User: The target is a UspA domain-containing protein from Acetobacteraceae: MRLLVPSDGSSTAQRAVAFALWLAQDRPTASIVLLNVQNRETLGLSDIDVATENERDLAERQSAKALHGAIKACEEAGIRFEVRSEFGPIGETIERVARDVQPDQIVMGTRGLGRVTGMLFGSTATGVVHRAHVPVTLVRPGMRLPEGARPGRPRNQGTARP

The starting design is an 80-residue minibinder: MATARLLEILRARAKKTPSVSVVEIGGIVHVSFLVEDPDDPSRWRTVNVPFMEEDDPIPMDTDEDLERLARELLRLVGEQ

Here is the predicted structure of the unmutated complex.
Amino acid sequence: MRLLVPSDGSSTAQRAVAFALWLAQDRPTASIVLLNVQNRETLGLSDIDVATENERDLAERQSAKALHGAIKACEEAGIRFEVRSEFGPIGETIERVARDVQPDQIVMGTRGLGRVTGMLFGSTATGVVHRAHVPVTLVRPGMRLPEGARPGRPRNQGTARP
Amino acid sequence: MATARLLEILRARAKKTPSVSVVEIGGIVHVSFLVEDPDDPSRWRTVNVPFMEEDDPIPMDTDEDLERLARELLRLVGEQ
């Protein structure tokens, strides 16, 4: 089982990582592809010249920062994972990576609009749903996972070793 | 259950979705939609939205809550 898990480092994205780990917990051959997507908008760049190497370095640093919590969660769970850092339109890039990686599903957070009066699903989540050709699971803010794998406690299988 | 009520509302309002279902996995209820592949209408894939039976952060206490949630879910999957 391979899961594609886009993460922007938000609390909702961290919930999606936790949900993906919960889905994978009893599958010794399971793997996760952690994906971060950067673009000029996420980097806060506008009207900046074409210093492509500068943008690449900035994107790499921001991607590493965004994925820090997700990487730690995968390491602590002892699951096989890889990291992908990409540049481009977010929804389109997620689908492109999905076609390349061939995951069994995409597990992602909704954009942090879990407010009672706000929309539940942001433009990224909607864009992925409309583009994806694999199953998509949308994890919402504030979700808590059940206490354990069936039929067990929430501890990860006796502390998987590196 | 609130998710059973939500399913009733979804099924009543969906125009032509062939499947909206509820599946419980490990104490988490998944509302699952079967949606056409955007590039191939002969292929289908699922869109899954997990909910907690208790203490879900989204309000699901009233019919108004459930109607609003149903509207959001149908918009997400392209139903109107």
């Amino acid at each position: 089982m391979r899961l594609l898990v886009p993460s922007d480092g938000s609390s909702t994205a961290q919930r999606a990582v936790a949900f993906a780990l919960w889905l994978a917990q009893d599958r010794p051959t399971a793997s996760i592809v952690l994906l971060n997507v950067q673009n000029r908008e996420t980097l806060g760049l506008s009207d900046i010249d074409v210093a492509t190497e500068n943008e690449r370095d900035l994107a790499e640093r921001q991607s590493a920062k965004a994925l820090h919590g997700a990487i730690k969660a995968c390491e602590e769970a002892g699951i096989r994972f890889e990291v992908r850092s990409e540049f481009g339109p977010i929804g389109e890039t997620i689908e492109r990576v999905a076609r390349d990686v061939q995951p069994d599903q995409i597990v992602m957070g909704t954009r942090g609009l879990g407010r009672v009066t706000g929309m539940l699903f942001g433009s990224t989540a909607t864009g992925v749903v409309h583009r994806a050709h694999v199953p998509v699971t949308l994890v919402r803010p504030g979700m808590r996972l059940p206490e354990g794998a069936r039929p067990g406690r929430p501890r990860n299988q006796g502390t998987a070793r590196p | 259950m609130a998710t059973a009520r939500l399913l009733e509302i979804l099924r009543a309002r969906a125009k032509k979705t062939p499947s909206v279902s509820v599946v419980e996995i490990g104490g988490i209820v998944h509302v699952s939609f079967l949606v056409e592949d955007p590039d191939d209408p002969s292929r289908w894939r699922t869109v899954n939205v997990p909910f907690m039976e208790e203490d879900d952060p989204i309000p699901m206490d009233t019919d108004e809550d459930l109607e609003r949630l149903a509207r959001e879910l149908l918009r997400l999957v392209g139903e109107q």

How does it sit on the target?

Reply: Its third strand pairs with the target's strand through backbone hydrogen bonds to Val136 and Leu138. The binder's second helix lies against target Leu120, Phe121 and Val129, while acidic binder loops reach target Arg99 and Arg140. All structures and binding effects here are computed by a prediction model, not measured. Each variant is compared with its parent, the best design so far.

User: If R45A+T46K+P50T is the only difference from the parent, does predicted binding stay the same?

Reply: No, it decreases. All three mutations lie on the binder's third strand, and the pose shifts. Ala45 cannot make the arginine's hydrogen bonds to the backbone of target Val129 and Ala132. Lys46 keeps the strand pairing, while Thr50 adds a backbone bond to target Leu138 but loses packing on Thr137 and Met143. The lost contacts may explain the decline, though no mutation is isolated.

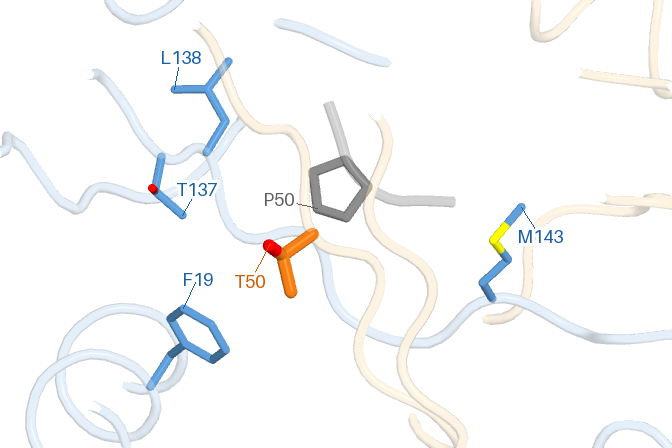
P50T with target Phe19, Thr137, Leu138 and Met143, the old side chain in gray, the new in orange and target residues in blue. In every panel, a dashed line is a polar contact in that particular model; the text goes by what most predictions agree on, which may be fewer bonds.

User: Is P50F bad news for predicted binding?

Reply: No, it's good news, and this becomes the parent. Binder Phe50 keeps proline's contacts with target Phe19 and Thr137, though not Met143. Unlike proline, it has a backbone NH, and it gains a hydrogen bond to target Leu138. Threonine makes that bond too in the previous variant, so the aromatic ring may also contribute.

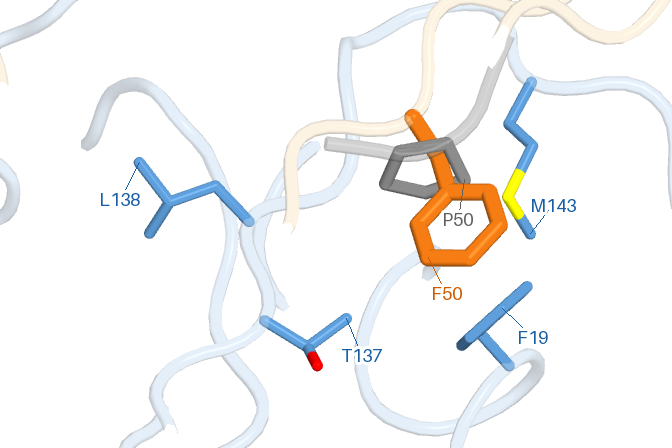
P50F with target Phe19, Thr137, Leu138 and Met143.

User: Tighter or looser predicted binding after L76V?

Reply: Neither, really, so the parent stays. On the binder's second helix, Leu76 nestles among target Phe121, Thr126, Val129 and Leu138. The shorter valine reaches only the first two, but keeps the backbone bond to target His130. The pose shifts and binder Val49 meets target Leu138, perhaps compensating.

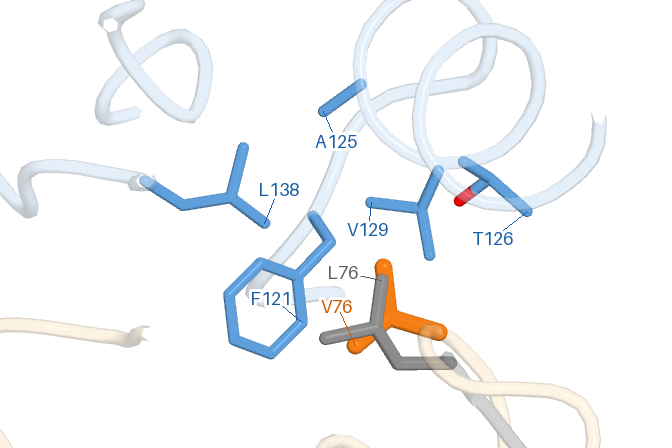
L76V with target Phe121, Thr126, Val129 and Leu138.

User: Should I expect L76W to leave binding intact, or change it?

Reply: Expect a change, much for the worse. The variant has no reliable pose, so its contacts cannot be read. Since leucine and valine both fit this largely hydrophobic site, tryptophan is probably too bulky.

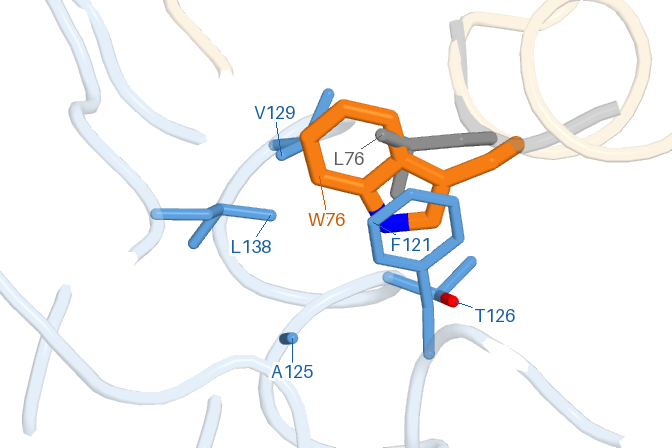
L76W with target Phe121, Thr126, Val129 and Leu138.

User: With E54T alone, does predicted binding remain the same?

Reply: Yes, about the same, and it isn't kept. This binder loop residue gives up a salt bridge to target Arg15 and contact with Arg144. Threonine instead touches target Pro141 and hydrogen-bonds to the Gly142 backbone, while binder Asp56 pairs with target Arg111. The exchange appears to balance out.

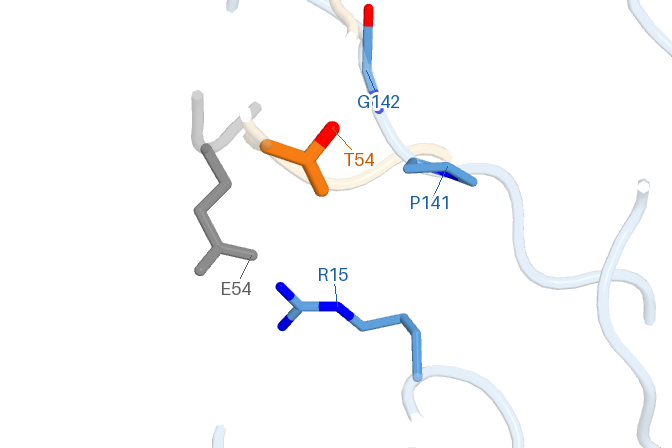
E54T with target Arg15, Pro141 and Gly142, the old binder laid onto the new pose.

User: Is D55K bad news for the binding prediction?

Reply: It's neither good nor bad, so the parent stands. Binder Asp55 only grazes target Gly142, and lysine finds no lasting partner. With so little contact in this pose, even a charge reversal seems to go unnoticed.

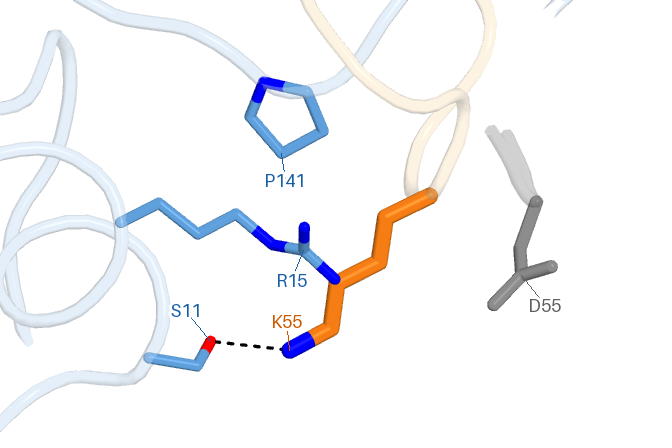
D55K with target Ser11, Arg15 and Pro141, the old binder laid onto the new pose.

User: Is modelled binding tighter or looser after V47L+F51Y+L73W?

Reply: Much looser. On the binder's third strand, Leu47 extends its contacts from target Val129 to Val136 and Leu138, and Tyr51 adds Met143 to Arg140. Helical Trp73 keeps target Phe121 and also reaches Met143. However, binder Arg45 leaves target Val134, and binder Asn48 loses a hydrogen bond to target Thr137. Enlarging all three side chains may crowd the interface, but none can be singled out.

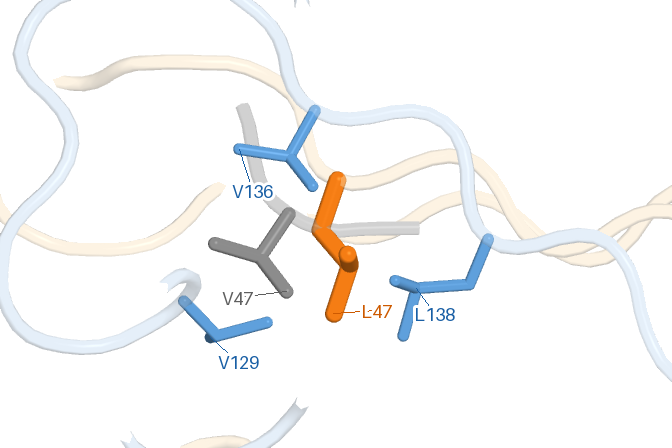
V47L with target Val129, Val136 and Leu138.

User: Should I expect P57D to preserve binding or alter it?

Reply: Expect it to improve, making this the new parent. In the binder's loop, Pro57 has no persistent contact, whereas aspartate forms salt bridges with target Arg111 and Arg140. The pose shifts, binder Asp55 also pairs with Arg140, and binder Arg68 bonds to the backbone of target Gly118. Negative charge probably suits this arginine-rich patch.

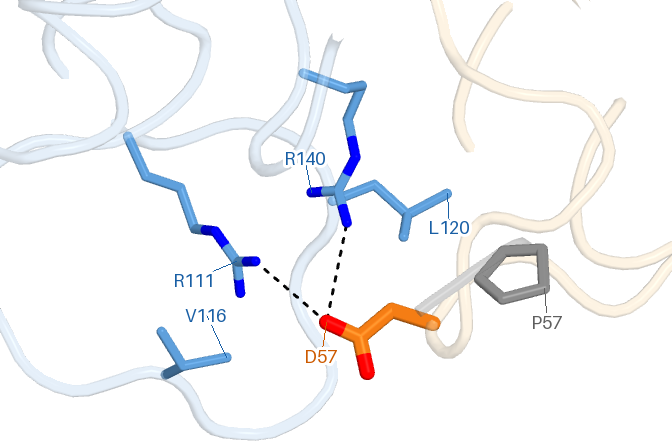
P57D with target Arg111, Val116, Leu120 and Arg140, the old binder laid onto the new pose.

User: If only T46M differs from the parent, is predicted binding unchanged?

Reply: No, it falls. Binder Met46 retains the backbone pairing with target Val136, and elsewhere binder Ile58 loses target Leu120. The local contacts don't explain the drop, although threonine's branched side chain generally favors a strand.

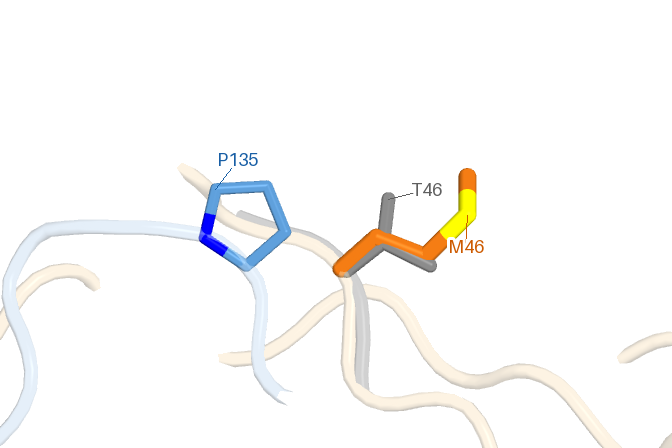
T46M with target Pro135.

User: Does D39E spell bad news for predicted binding?

Reply: Yes, it does. Either acid in this binder loop forms a salt bridge with target Arg99, but the variant loses the bridge from binder Asp57 to target Arg111. How a slightly longer side chain would cause that is unclear.

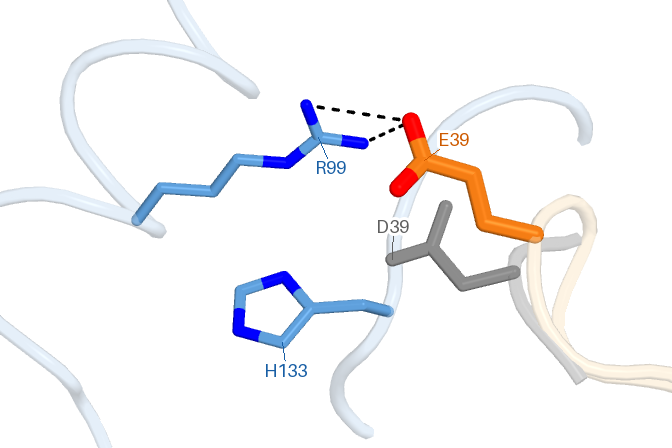
D39E with target Arg99 and His133.

User: Tighter or looser in the prediction after I28N+D39E+L76V?

Reply: Looser. On the binder's second strand, Asn28 keeps target Met143 and adds a backbone contact with Arg144 through a hydrogen bond. Binder Glu39 holds target Arg99, and Val76 again releases target Val129 and Leu138. The bridges from binder Asp55 to target Arg140 and from Asp57 to Arg111 disappear. D39E is unfavorable alone, so I28N need not be at fault.

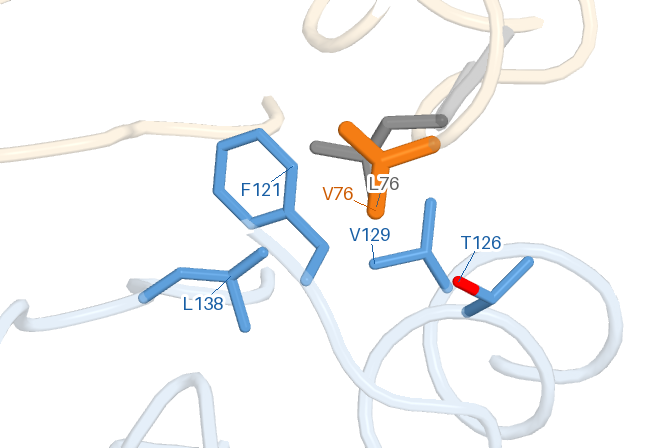
L76V with target Phe121, Thr126, Val129 and Leu138.

User: Should I expect N48Y+F51M+L69V to leave binding intact?

Reply: No, expect it to be far worse. Binder Tyr48 keeps the strand pairing but loses asparagine's hydrogen bond to target Thr137. Binder Met51 still rests on target Arg140, and helical Val69, like leucine, only brushes target Leu120. Binder Asp57 loses its bridge to Arg140, and binder Arg45 leaves target Val134. These losses may contribute, but blame cannot be divided among the mutations.

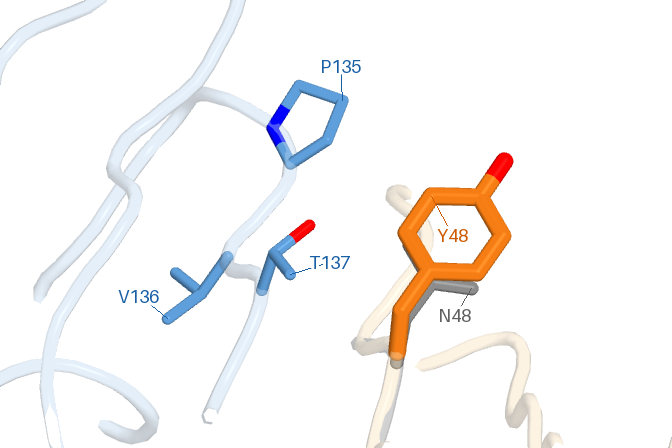
N48Y with target Pro135, Val136 and Thr137.

User: With V23T+D39Q+E54D as the only difference, does predicted binding hold level?

Reply: No, it increases, and all three mutations carry forward. Position 23, on the binder's first strand, makes no lasting contact either way. Binder Gln39 swaps the salt bridge to target Arg99 for a hydrogen bond. Binder Asp54 pairs with target Arg144, whereas glutamate has no steady partner in the parent's pose. That bridge is a plausible but untested cause. The gain comes despite binder Asn48 and Arg68 losing hydrogen bonds to target Thr137 and Gly118.

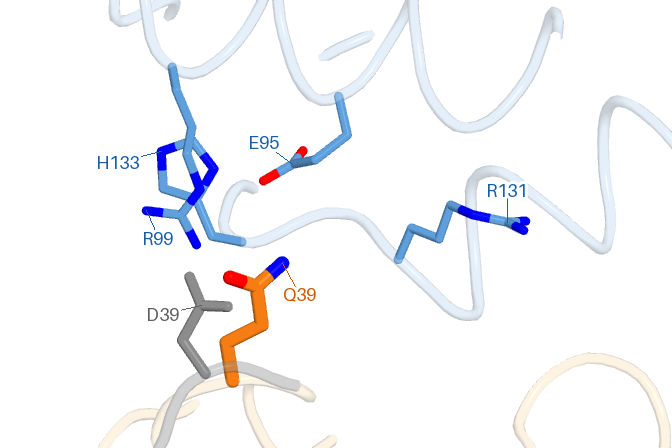
D39Q with target Glu95, Arg99, Arg131 and His133.

User: Is W44M bad news for modelled binding?

Reply: Neither good nor bad, and it isn't adopted. On the binder's third strand, Trp44 leans on the target's terminal Pro162, a contact methionine loses. Binder Gln39 gains a hydrogen bond to target Glu95. The contact with the tail appears dispensable.

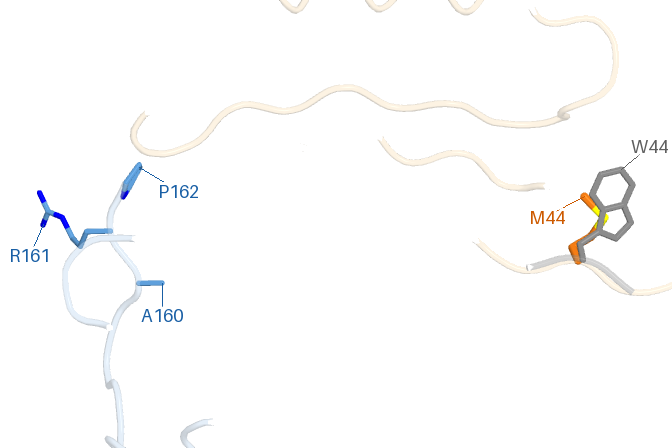
W44M with target Ala160, Arg161 and Pro162.

User: Tighter or looser predicted binding after S19M+P38L+D55L?

Reply: Far looser. Position 19, on the binder's first strand, makes no steady contact with either side chain. In the binder's loops, Leu38 keeps target His130 but loses proline's contacts with Arg131 and Ala132, and Leu55 forfeits the salt bridge to target Arg140. Either loss could matter. The earlier tolerance of D55K comes from a parent without that bridge.

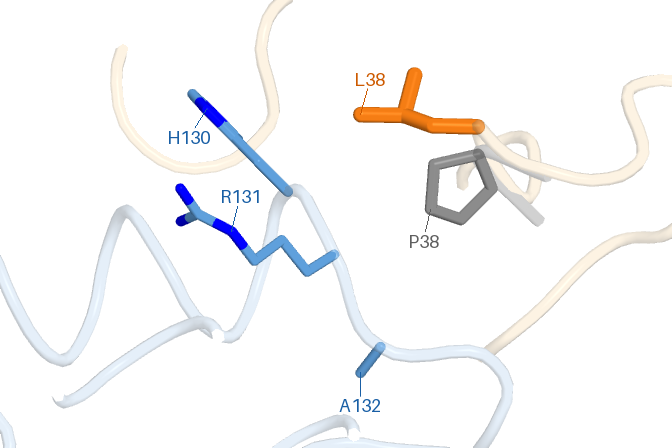
P38L with target His130, Arg131 and Ala132.

User: Should I expect Q39K to leave binding intact, or change it?

Reply: Expect it to stay roughly intact, so the parent remains. Binder Lys39 replaces the hydrogen bond to target Arg99 with a nearby like charge, and binder Pro38 loses target His130. The contacts don't explain this tolerance, though it suggests that pairing with Arg99 is not essential.

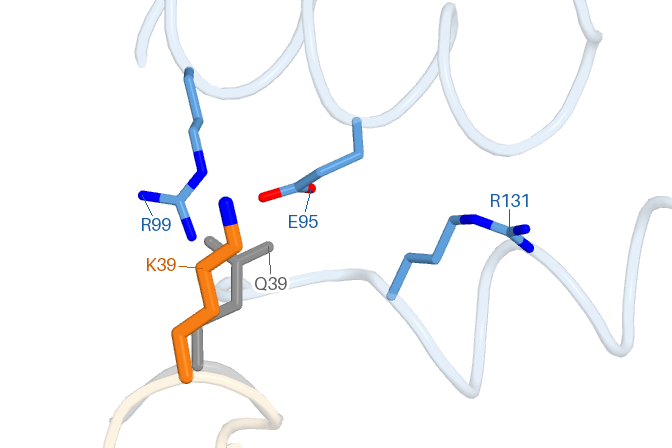
Q39K with target Glu95, Arg99 and Arg131.

User: If V47S+D54I+L73M is the only change, does predicted binding remain the same?

Reply: No, it falls sharply, and no dependable pose emerges. In the parent, binder Val47 sits against target Val129, Asp54 pairs with target Arg144, and Leu73 meets target Phe121. Serine is less hydrophobic, isoleucine has no charge and methionine is more flexible, so any of them could contribute.

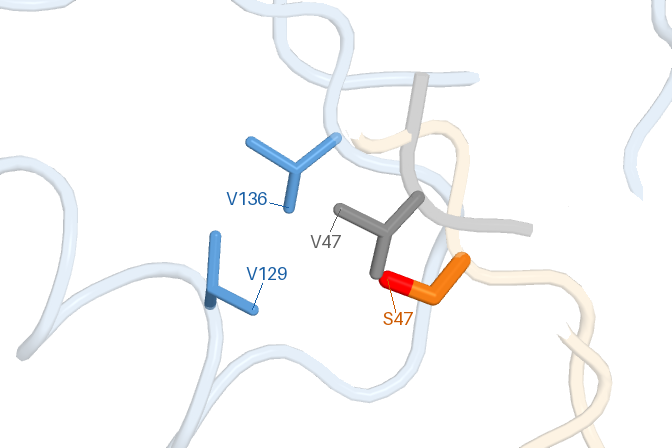
V47S with target Val129 and Val136.

User: Which design is best overall?

Reply: The one carrying V23T+D39Q+P50F+E54D+P57D, which has a confidently modelled interface and far better predicted binding than the start: MATARLLEILRARAKKTPSVSVTEIGGIVHVSFLVEDPQDPSRWRTVNVFFMEDDDDIPMDTDEDLERLARELLRLVGEQ

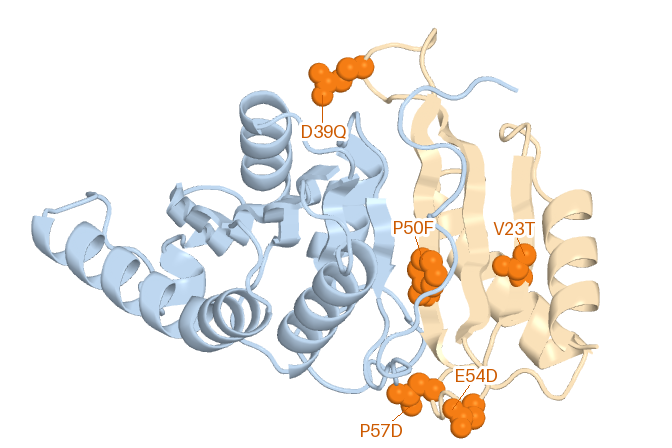
The whole final complex, with the target in pale blue, the binder in pale orange and side chains that differ from the start as orange spheres.

User: What does this target want from a binder?

Reply: The predictions favor a strand that pairs with target Val136, Leu138 and Arg140 through binder Thr46, Asn48 and Phe50. At 50, phenylalanine supplies both a backbone NH and a ring against target Phe19. They also favor an acidic loop: in the final model, binder Asp57 pairs with target Arg115 and Arg140, Asp55 with Arg140, and Asp54 with Arg144. Of these three aspartates, only Asp57 shows a benefit on its own.

Binder position 76 suits a modest aliphatic side chain facing target Phe121. Binder Pro38, Arg45, Val47, Phe51 and Leu73 look worth keeping, though that evidence comes only from combined mutations. Position 44 tolerates methionine, and 39 does not need an acid. The predictions argue against tryptophan at 76, methionine at 46, glutamate at 39 and enlarging several interface side chains at once.